Mutating an antibody Fv against a Microscilla helicase

The target is a helicase from Microscilla, or possibly one domain of it: MQSGGAIPVGAAWKQSFEALKAFNEEHGHFRLSKKQPRQKGLSHWVDHQRACFKKGILSTVKINLLNSIGFVWNPPKIKKTN

The starting Fv, numbered sequentially along each chain, is: VH: DVQLQESGPSLVKPSQTLSLTCSVTGDSVGSDEWSWIRKFPGNRLEYMGYVNFRGKTYYNPSLKSRISITRDTSKNQYYLDLNSVTTEDTATYYCANQQKYYWGQGTLVTVSA VL: DIVLTQSPATLSVTPGNSVSLSCRASQSIEALLHWYQQKSHESPRLLIKFANRLQSGIPSRFSGSGSGTDFTLSINSVETEDFGMYFCQQLFSDFQTFGGGTKLEIK

Structure prediction before any mutation:
Amino acid sequence: MQSGGAIPVGAAWKQSFEALKAFNEEHGHFRLSKKQPRQKGLSHWVDHQRACFKKGILSTVKINLLNSIGFVWNPPKIKKTN
Amino acid sequence: DVQLQESGPSLVKPSQTLSLTCSVTGDSVGSDEWSWIRKFPGNRLEYMGYVNFRGKTYYNPSLKSRISITRDTSKNQYYLDLNSVTTEDTATYYCANQQKYYWGQGTLVTVSA
Amino acid sequence: DIVLTQSPATLSVTPGNSVSLSCRASQSIEALLHWYQQKSHESPRLLIKFANRLQSGIPSRFSGSGSGTDFTLSINSVETEDFGMYFCQQLFSDFQTFGGGTKLEIK
Repeated sequence: MQSGGAIPVGAAWKQSFEALKAFNEEHGHFRLSKKQPRQKGLSHWVDHQRACFKKGILSTVKINLLNSIGFVWNPPKIKKTN
Repeated sequence: DVQLQESGPSLVKPSQTLSLTCSVTGDSVGSDEWSWIRKFPGNRLEYMGYVNFRGKTYYNPSLKSRISITRDTSKNQYYLDLNSVTTEDTATYYCANQQKYYWGQGTLVTVSA
Repeated sequence: DIVLTQSPATLSVTPGNSVSLSCRASQSIEALLHWYQQKSHESPRLLIKFANRLQSGIPSRFSGSGSGTDFTLSINSVETEDFGMYFCQQLFSDFQTFGGGTKLEIK
């Protein structure tokens, strides 16, 4: 059995990815706020993707999908948010 | 500037192991993903595999039993070993970083008795 | 395996004319496709990322379109430096494969 072609991502991951894609299409950036209830969950999800990328454990398909929407892995610092 | 340079033999006999080195300057082999890609006579390209920054490797299934990609971060090099070669392994071999889109110049390896 | 089929295998064109090159995937790869140019004795050169994003430094006469399974590279008003091989590459799987290539040659 060959399983080396496409390895789809899980449905929950894809749902968050599509939410991020929609956010970027609407706002033109990936700067989500944990202080806005509508954005909080997605902001945590983004932090997690960046952390996994830094650790080298984010799958290649996920990296490629995020890159396909212009995702910024190391955003420039603007100011601290508390 | 990132530079990748392949080195190794230009002629290998059938059944031997083809061994190549990629020397990297301007970036660290200990970061990103570092690939080997080959181009056959007739201009077909084949993605052979890569090693990521944690040393984990991913190989083309068609080469799985014959290929090994390793690295030495202290020398800033990574390597290709392809076992049990045949004349069908004659190709130009490239090292590449596909996150930053850098390629080496390529090295032709001929497999011939 | 995801198979990329490029057509035509060879495309003869007079400089100044426009051309389109086709890449078809055996299953949906969404927009995870790159286009490369390779001239004789050179390394591959990235032209288009993710189906339709022009790489920095690439002339605007190059453009890409498509998603899912059908992708097109377009060259508006081909110039003499454009002759060579063109490859598509899918990034949807861990084993990033290439199409068989299209040779663009002078008519």

All structures and binding outcomes here are computed predictions, not measurements.

The first trial makes light Ala31Arg and Phe92Tyr, and predicted binding improves. The starting Fv has no reliable pose for comparison, but Tyr92 now rests against target Pro8, while Arg31 makes no lasting contact. The tyrosine is the likelier contributor, though neither mutation is tested alone. Both enter the working design.

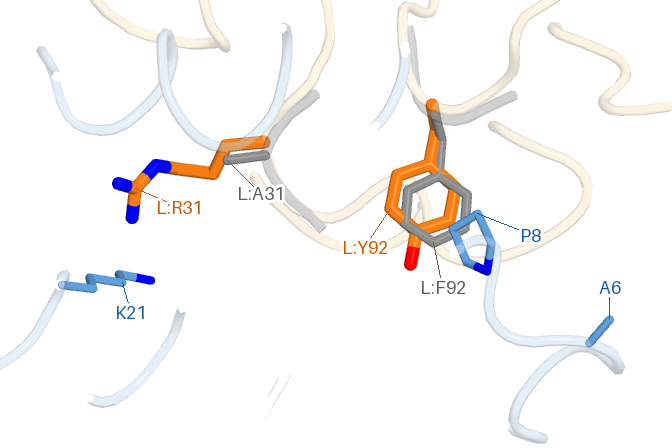
Light Phe92Tyr and Ala31Arg with target Ala6, Pro8 and Lys21; close-ups show old side chains gray, new ones orange and target residues blue. Each close-up shows one of several predicted models, with close polar atoms joined by dashes; the description keeps to bonds found in a majority of the models.

The variant with heavy Glu33Asp, heavy Arg54His and light Leu32Ser is expected to bind far less tightly than the working design. Glu33 only grazes the target, but Arg54 hydrogen-bonds to the backbone of target Lys55, and Leu32 lies against target Asn64 and Leu65. The variant cannot be placed reliably, perhaps because histidine lacks the reach and serine the nonpolar surface.

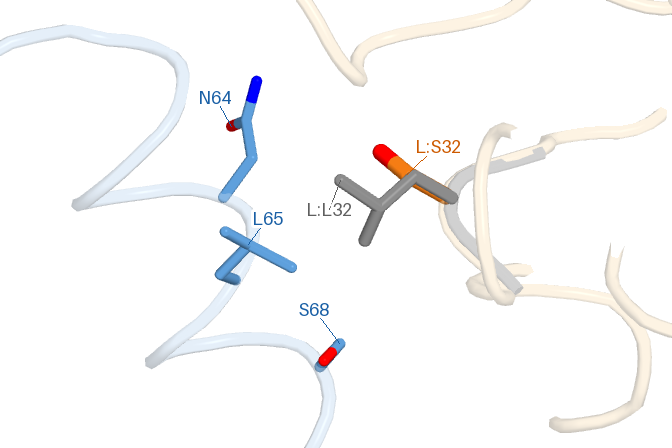
Light Leu32Ser, overlaid on the earlier pose, with target Asn64, Leu65 and Ser68.

Binding with heavy Arg54Asp and light Arg53Ser is likely weaker. These arginines hydrogen-bond to the target backbone at Lys55 and Ser68, respectively. No clear pose emerges with their replacements, which may be too short to bridge those gaps.

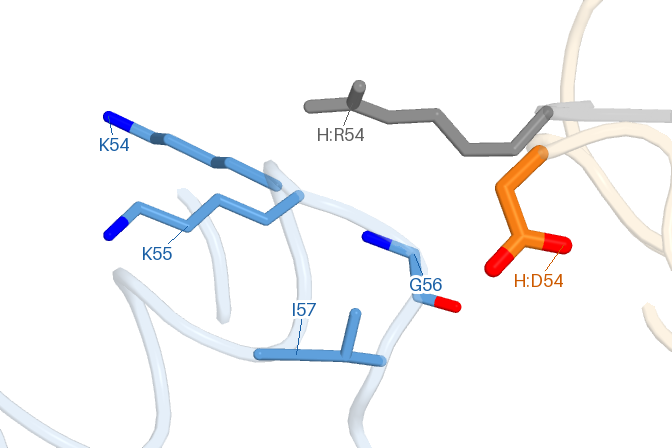
Heavy Arg54Asp, overlaid on the earlier pose, with target Lys54 through Ile57.

With heavy Phe53Leu, light Phe50Asp and light Leu91Ile, the Fv is predicted to rank far below the working design. Heavy Phe53 covers target Lys54 through Gly56, light Phe50 covers target Asn67 and Ser68, and light Leu91 holds target Asn64 through packing and a backbone hydrogen bond. Removing two aromatic faces may be why the pose becomes uncertain.

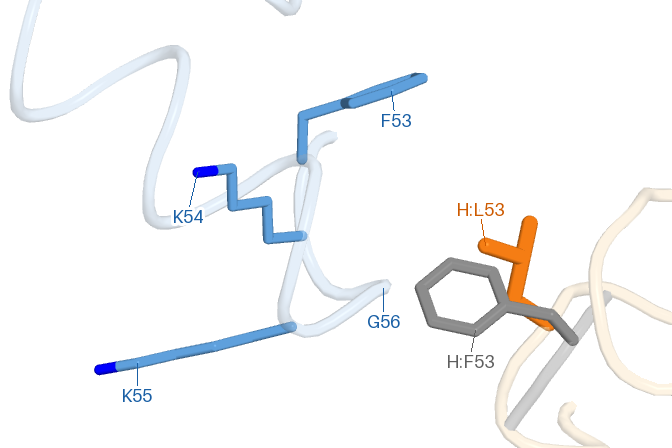
Heavy Phe53Leu, overlaid on the earlier pose, with target Phe53 through Gly56.

Together, heavy Phe53Ile, light Phe50Arg and light Asp94Asn are predicted to be highly detrimental. The same two rings go, along with the charge of Asp94, which brushes target Thr60 and Val61. Without a dependable pose, the effects cannot be separated.

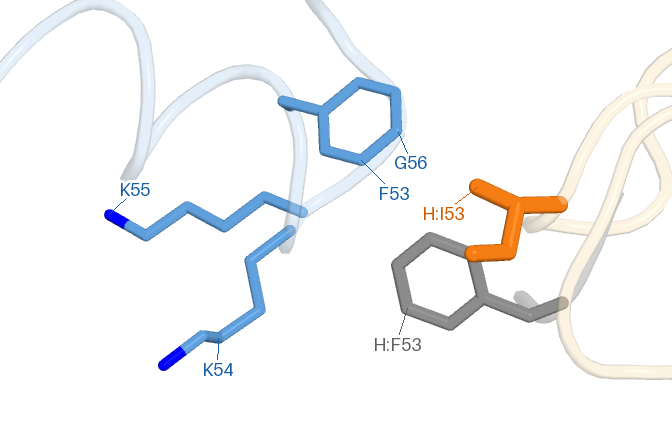
Heavy Phe53Ile with target Phe53 through Gly56.

Light Asp94Leu is tried alone, and its computed binding is worse. The aspartate's marginal contact with target Thr60 and Val61 hardly explains why the pose is lost. One inference is that this CDR-L3 position prefers a polar or acidic group to a hydrocarbon.

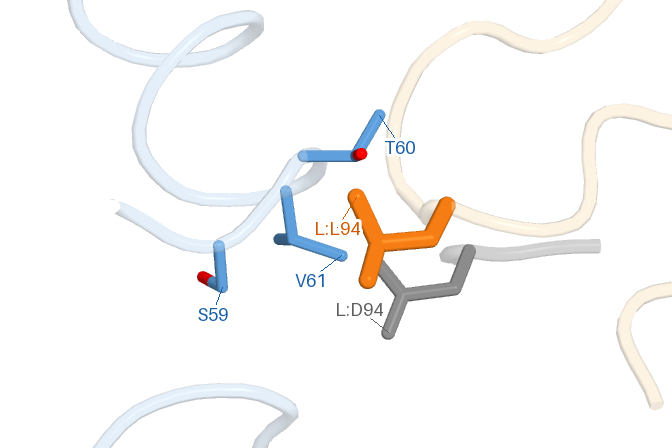
Light Asp94Leu, overlaid on the earlier pose, with target Ser59, Thr60 and Val61.

The heavy Phe53Tyr and light Asp94Gly variant is modelled as binding much less tightly, and its placement is unclear. The added hydroxyl might fit poorly against target Lys54 through Gly56, while glycine could loosen the loop facing target Thr60.

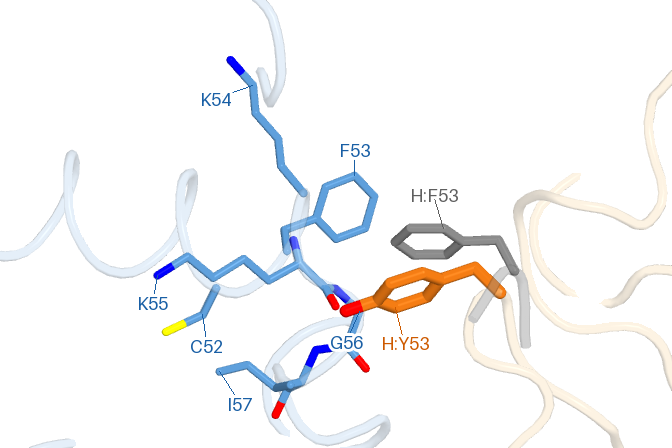
Heavy Phe53Tyr, overlaid on the earlier pose, with target Cys52 through Ile57.

For heavy Phe53Tyr with light Glu30Tyr and Ser93Glu, expected binding is far worse. Glu30 forms a salt bridge with target Lys14, although it also sits near the like-charged target Glu18, and Ser93 just reaches target Val61. Tyrosine cannot keep that bridge, but the recurring heavy mutation could equally account for the uncertain pose.

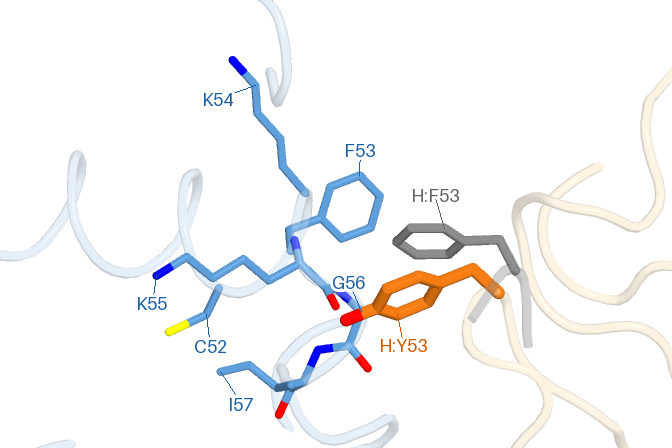
Heavy Phe53Tyr, overlaid on the earlier pose, with target residues including Lys54, Lys55 and Gly56.

With heavy Tyr50Thr, heavy Asn52Asp and light Asp94Gln, the Fv likely ranks below the working design. Tyr50 hydrogen-bonds to target Thr60, and Asn52 to the backbone of target Gly56. The variant has no trustworthy pose, but threonine may fall short, aspartate lacks asparagine's donor group, and glutamine removes a charge near target Thr60.

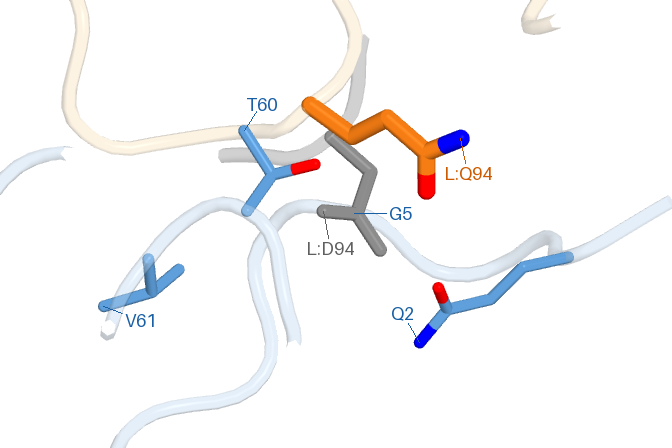
Light Asp94Gln with target Gln2, Gly5, Thr60 and Val61.

Combining heavy Phe53Tyr with light Glu30Gln and Phe50Asn is predicted to harm binding greatly. Besides altering the heavy-chain ring, this gives up the salt bridge to target Lys14 and the aromatic cover on target Asn67 and Ser68. No convincing pose remains, and the working design still carries only the first trial's mutations.

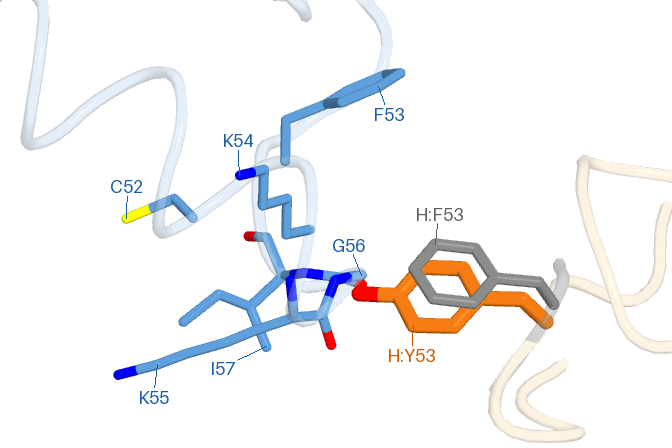
Heavy Phe53Tyr, overlaid on the earlier pose, beside target Cys52 through Ile57.

Light Arg53Gln, Asp94Glu and Phe95Asn come next, and computed binding is better. Gln53 keeps the hydrogen bond to the backbone of target Ser68, so that contact needs no positive charge. Glu94, one methylene longer than aspartate, now packs against target Thr60 and hydrogen-bonds to it, a plausible source of the gain. Light position 95 makes no persistent contact either way. All three are carried forward.

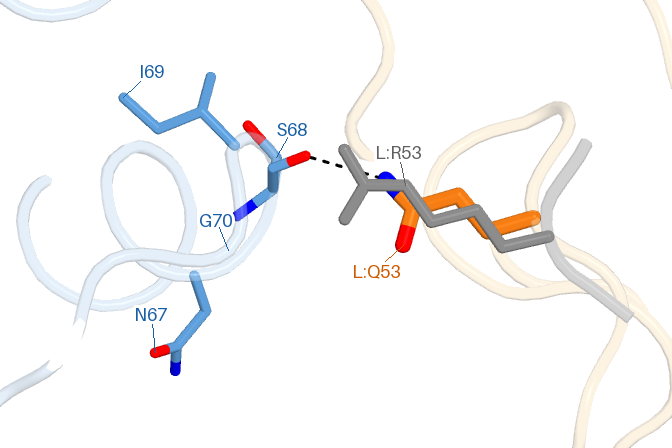
Light Arg53Gln with target Asn67 through Gly70.

The variant with heavy Tyr50Met, light Gln53Arg and light Leu91Trp is expected to bind far more weakly than this new working design. Tyr50 only skims target Thr60 here, and arginine has already made the same bond to target Ser68 as Gln53. Suspicion therefore falls on tryptophan crowding target Asn64, where leucine fits, though there is no reliable pose to confirm it.

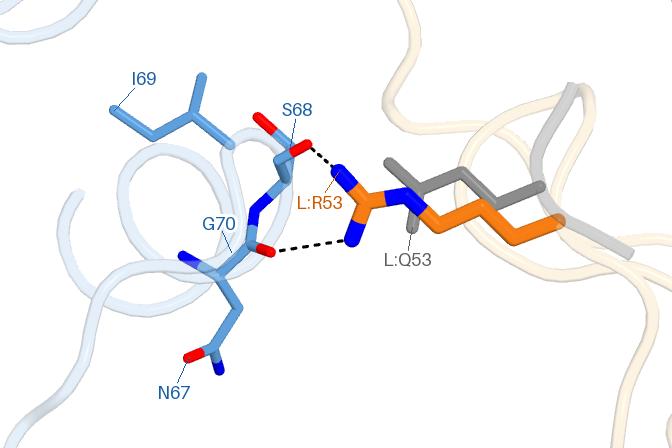
Light Gln53Arg with target Asn67 through Gly70.

Predicted binding for heavy Tyr101Asp alone is worse. Neither side chain at this CDR-H3 position touches the target consistently, so the contacts do not explain the result. The tyrosine stays.

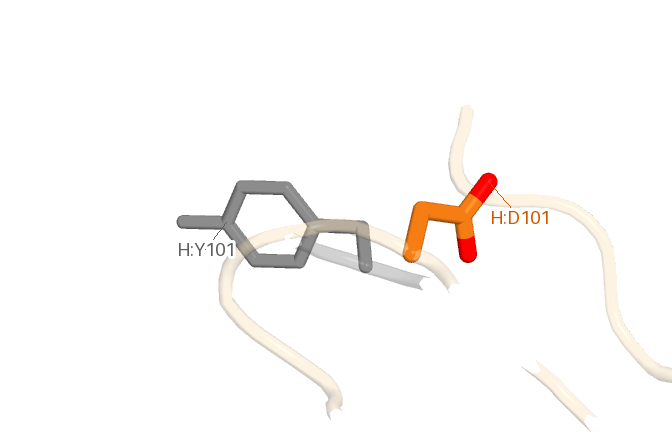
Heavy Tyr101Asp, with no target residue near enough to draw.

With heavy Glu33Tyr, the Fv is predicted to rank far above the working design. Where glutamate scarcely meets target Thr60, tyrosine lies against both Thr60 and Ile63, whose nonpolar surfaces presumably suit a ring better than a carboxylate. Heavy Tyr50 also settles onto target Thr60, and light Glu94 gains a hydrogen bond to that residue's backbone. This lone mutation earns the credit and is kept.

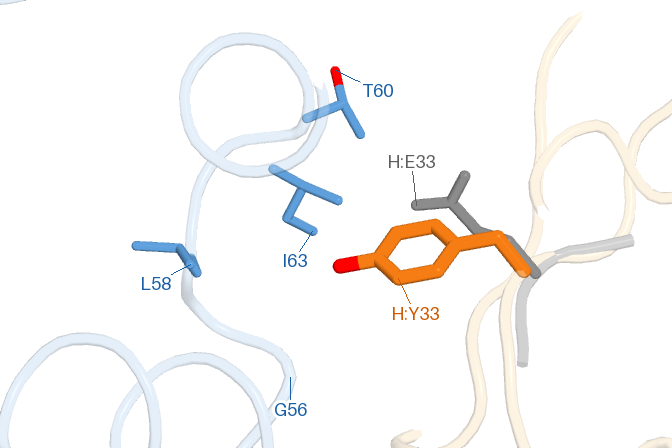
Heavy Glu33Tyr with target Gly56, Leu58, Thr60 and Ile63.

Applied together, heavy Arg54Lys, Lys56Arg and Gln99Leu are predicted to be beneficial. Heavy Lys54 stays against target Lys55 but loses the arginine's hydrogen bond, which at this stage goes to the backbone of target Lys54. Heavy Arg56 turns a glancing contact into a hydrogen bond to the target Gly56 backbone and packing against target Ile57. Leu99 trades a hydrogen bond with target Asn67 for hydrophobic contact with target Phe53, and light Phe50 gains target Asn64. The gains apparently outweigh the losses, and all three join the working design.

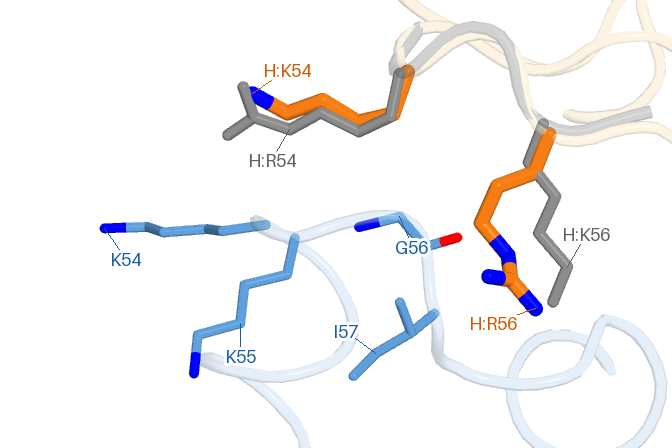
Heavy Arg54Lys and Lys56Arg with target Lys54 through Ile57.

Heavy Arg56Lys with light Leu32Val and Phe50Leu gives much worse computed binding. Lys56 merely brushes target Gly56 and Ser59, Val32 loses target Leu65, and Leu50 loses target Asn64. Light Leu91 also stops packing there, and light Gln53 and Glu94 lose their bonds to the target backbone. New contacts from heavy Phe53 to target Lys55 and light Tyr92 to target Leu65 do not compensate. The smaller side chains seem to loosen the interface, and none is kept.

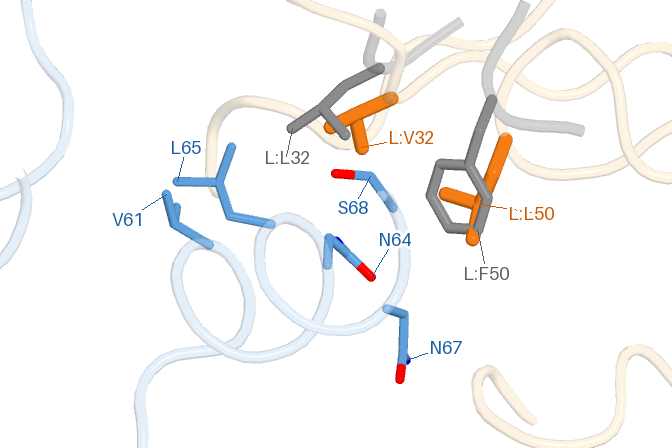
Light Phe50Leu and Leu32Val with target Val61, Asn64, Leu65, Asn67 and Ser68.

The best design overall carries heavy Glu33Tyr, Arg54Lys, Lys56Arg and Gln99Leu, with light Ala31Arg, Arg53Gln, Phe92Tyr, Asp94Glu and Phe95Asn. It has a confidently modelled interface and is predicted to bind far better than the start.

Its sequence is: VH: DVQLQESGPSLVKPSQTLSLTCSVTGDSVGSDYWSWIRKFPGNRLEYMGYVNFKGRTYYNPSLKSRISITRDTSKNQYYLDLNSVTTEDTATYYCANQLKYYWGQGTLVTVSA VL: DIVLTQSPATLSVTPGNSVSLSCRASQSIERLLHWYQQKSHESPRLLIKFANQLQSGIPSRFSGSGSGTDFTLSINSVETEDFGMYFCQQLYSENQTFGGGTKLEIK

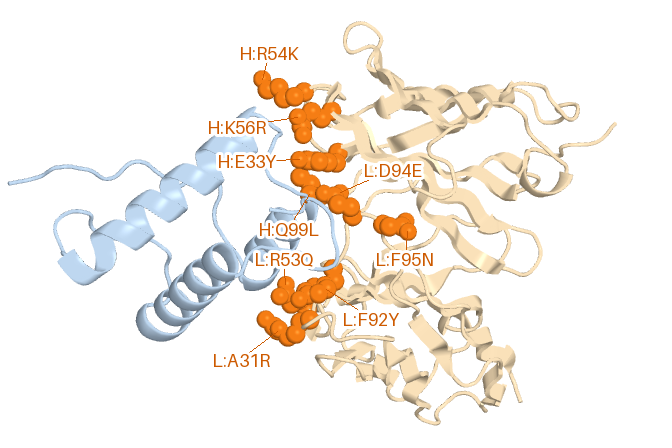
The final complex, with the target pale blue, the binder pale orange and side chains that differ from the start as orange spheres.

The predictions favor a binder that surrounds target Thr60, with tyrosines at heavy 33 and 50 and a long hydrogen-bonding glutamate at light 94. Heavy Tyr33 has the clearest support, since most other preferences are inferred from grouped mutations. Along target Phe53 through Ile57, they favor nonpolar packing from heavy Phe53 and Leu99, a long basic side chain at heavy 54, and hydrogen bonds to the backbone from heavy Asn52 and Arg56. The target helix from Asn64 to Ser68 suits the hydrophobic light Leu32, Phe50 and Leu91, with a hydrogen-bonding side chain at light 53. Light Glu30 pairs with target Lys14, and light Tyr92 covers target Pro8.

The changes to avoid, on these predictions, are replacing heavy Phe53 or light Phe50, shrinking light Leu32, enlarging light Leu91, neutralizing light Glu30, and putting leucine at light 94 or aspartate at heavy 101.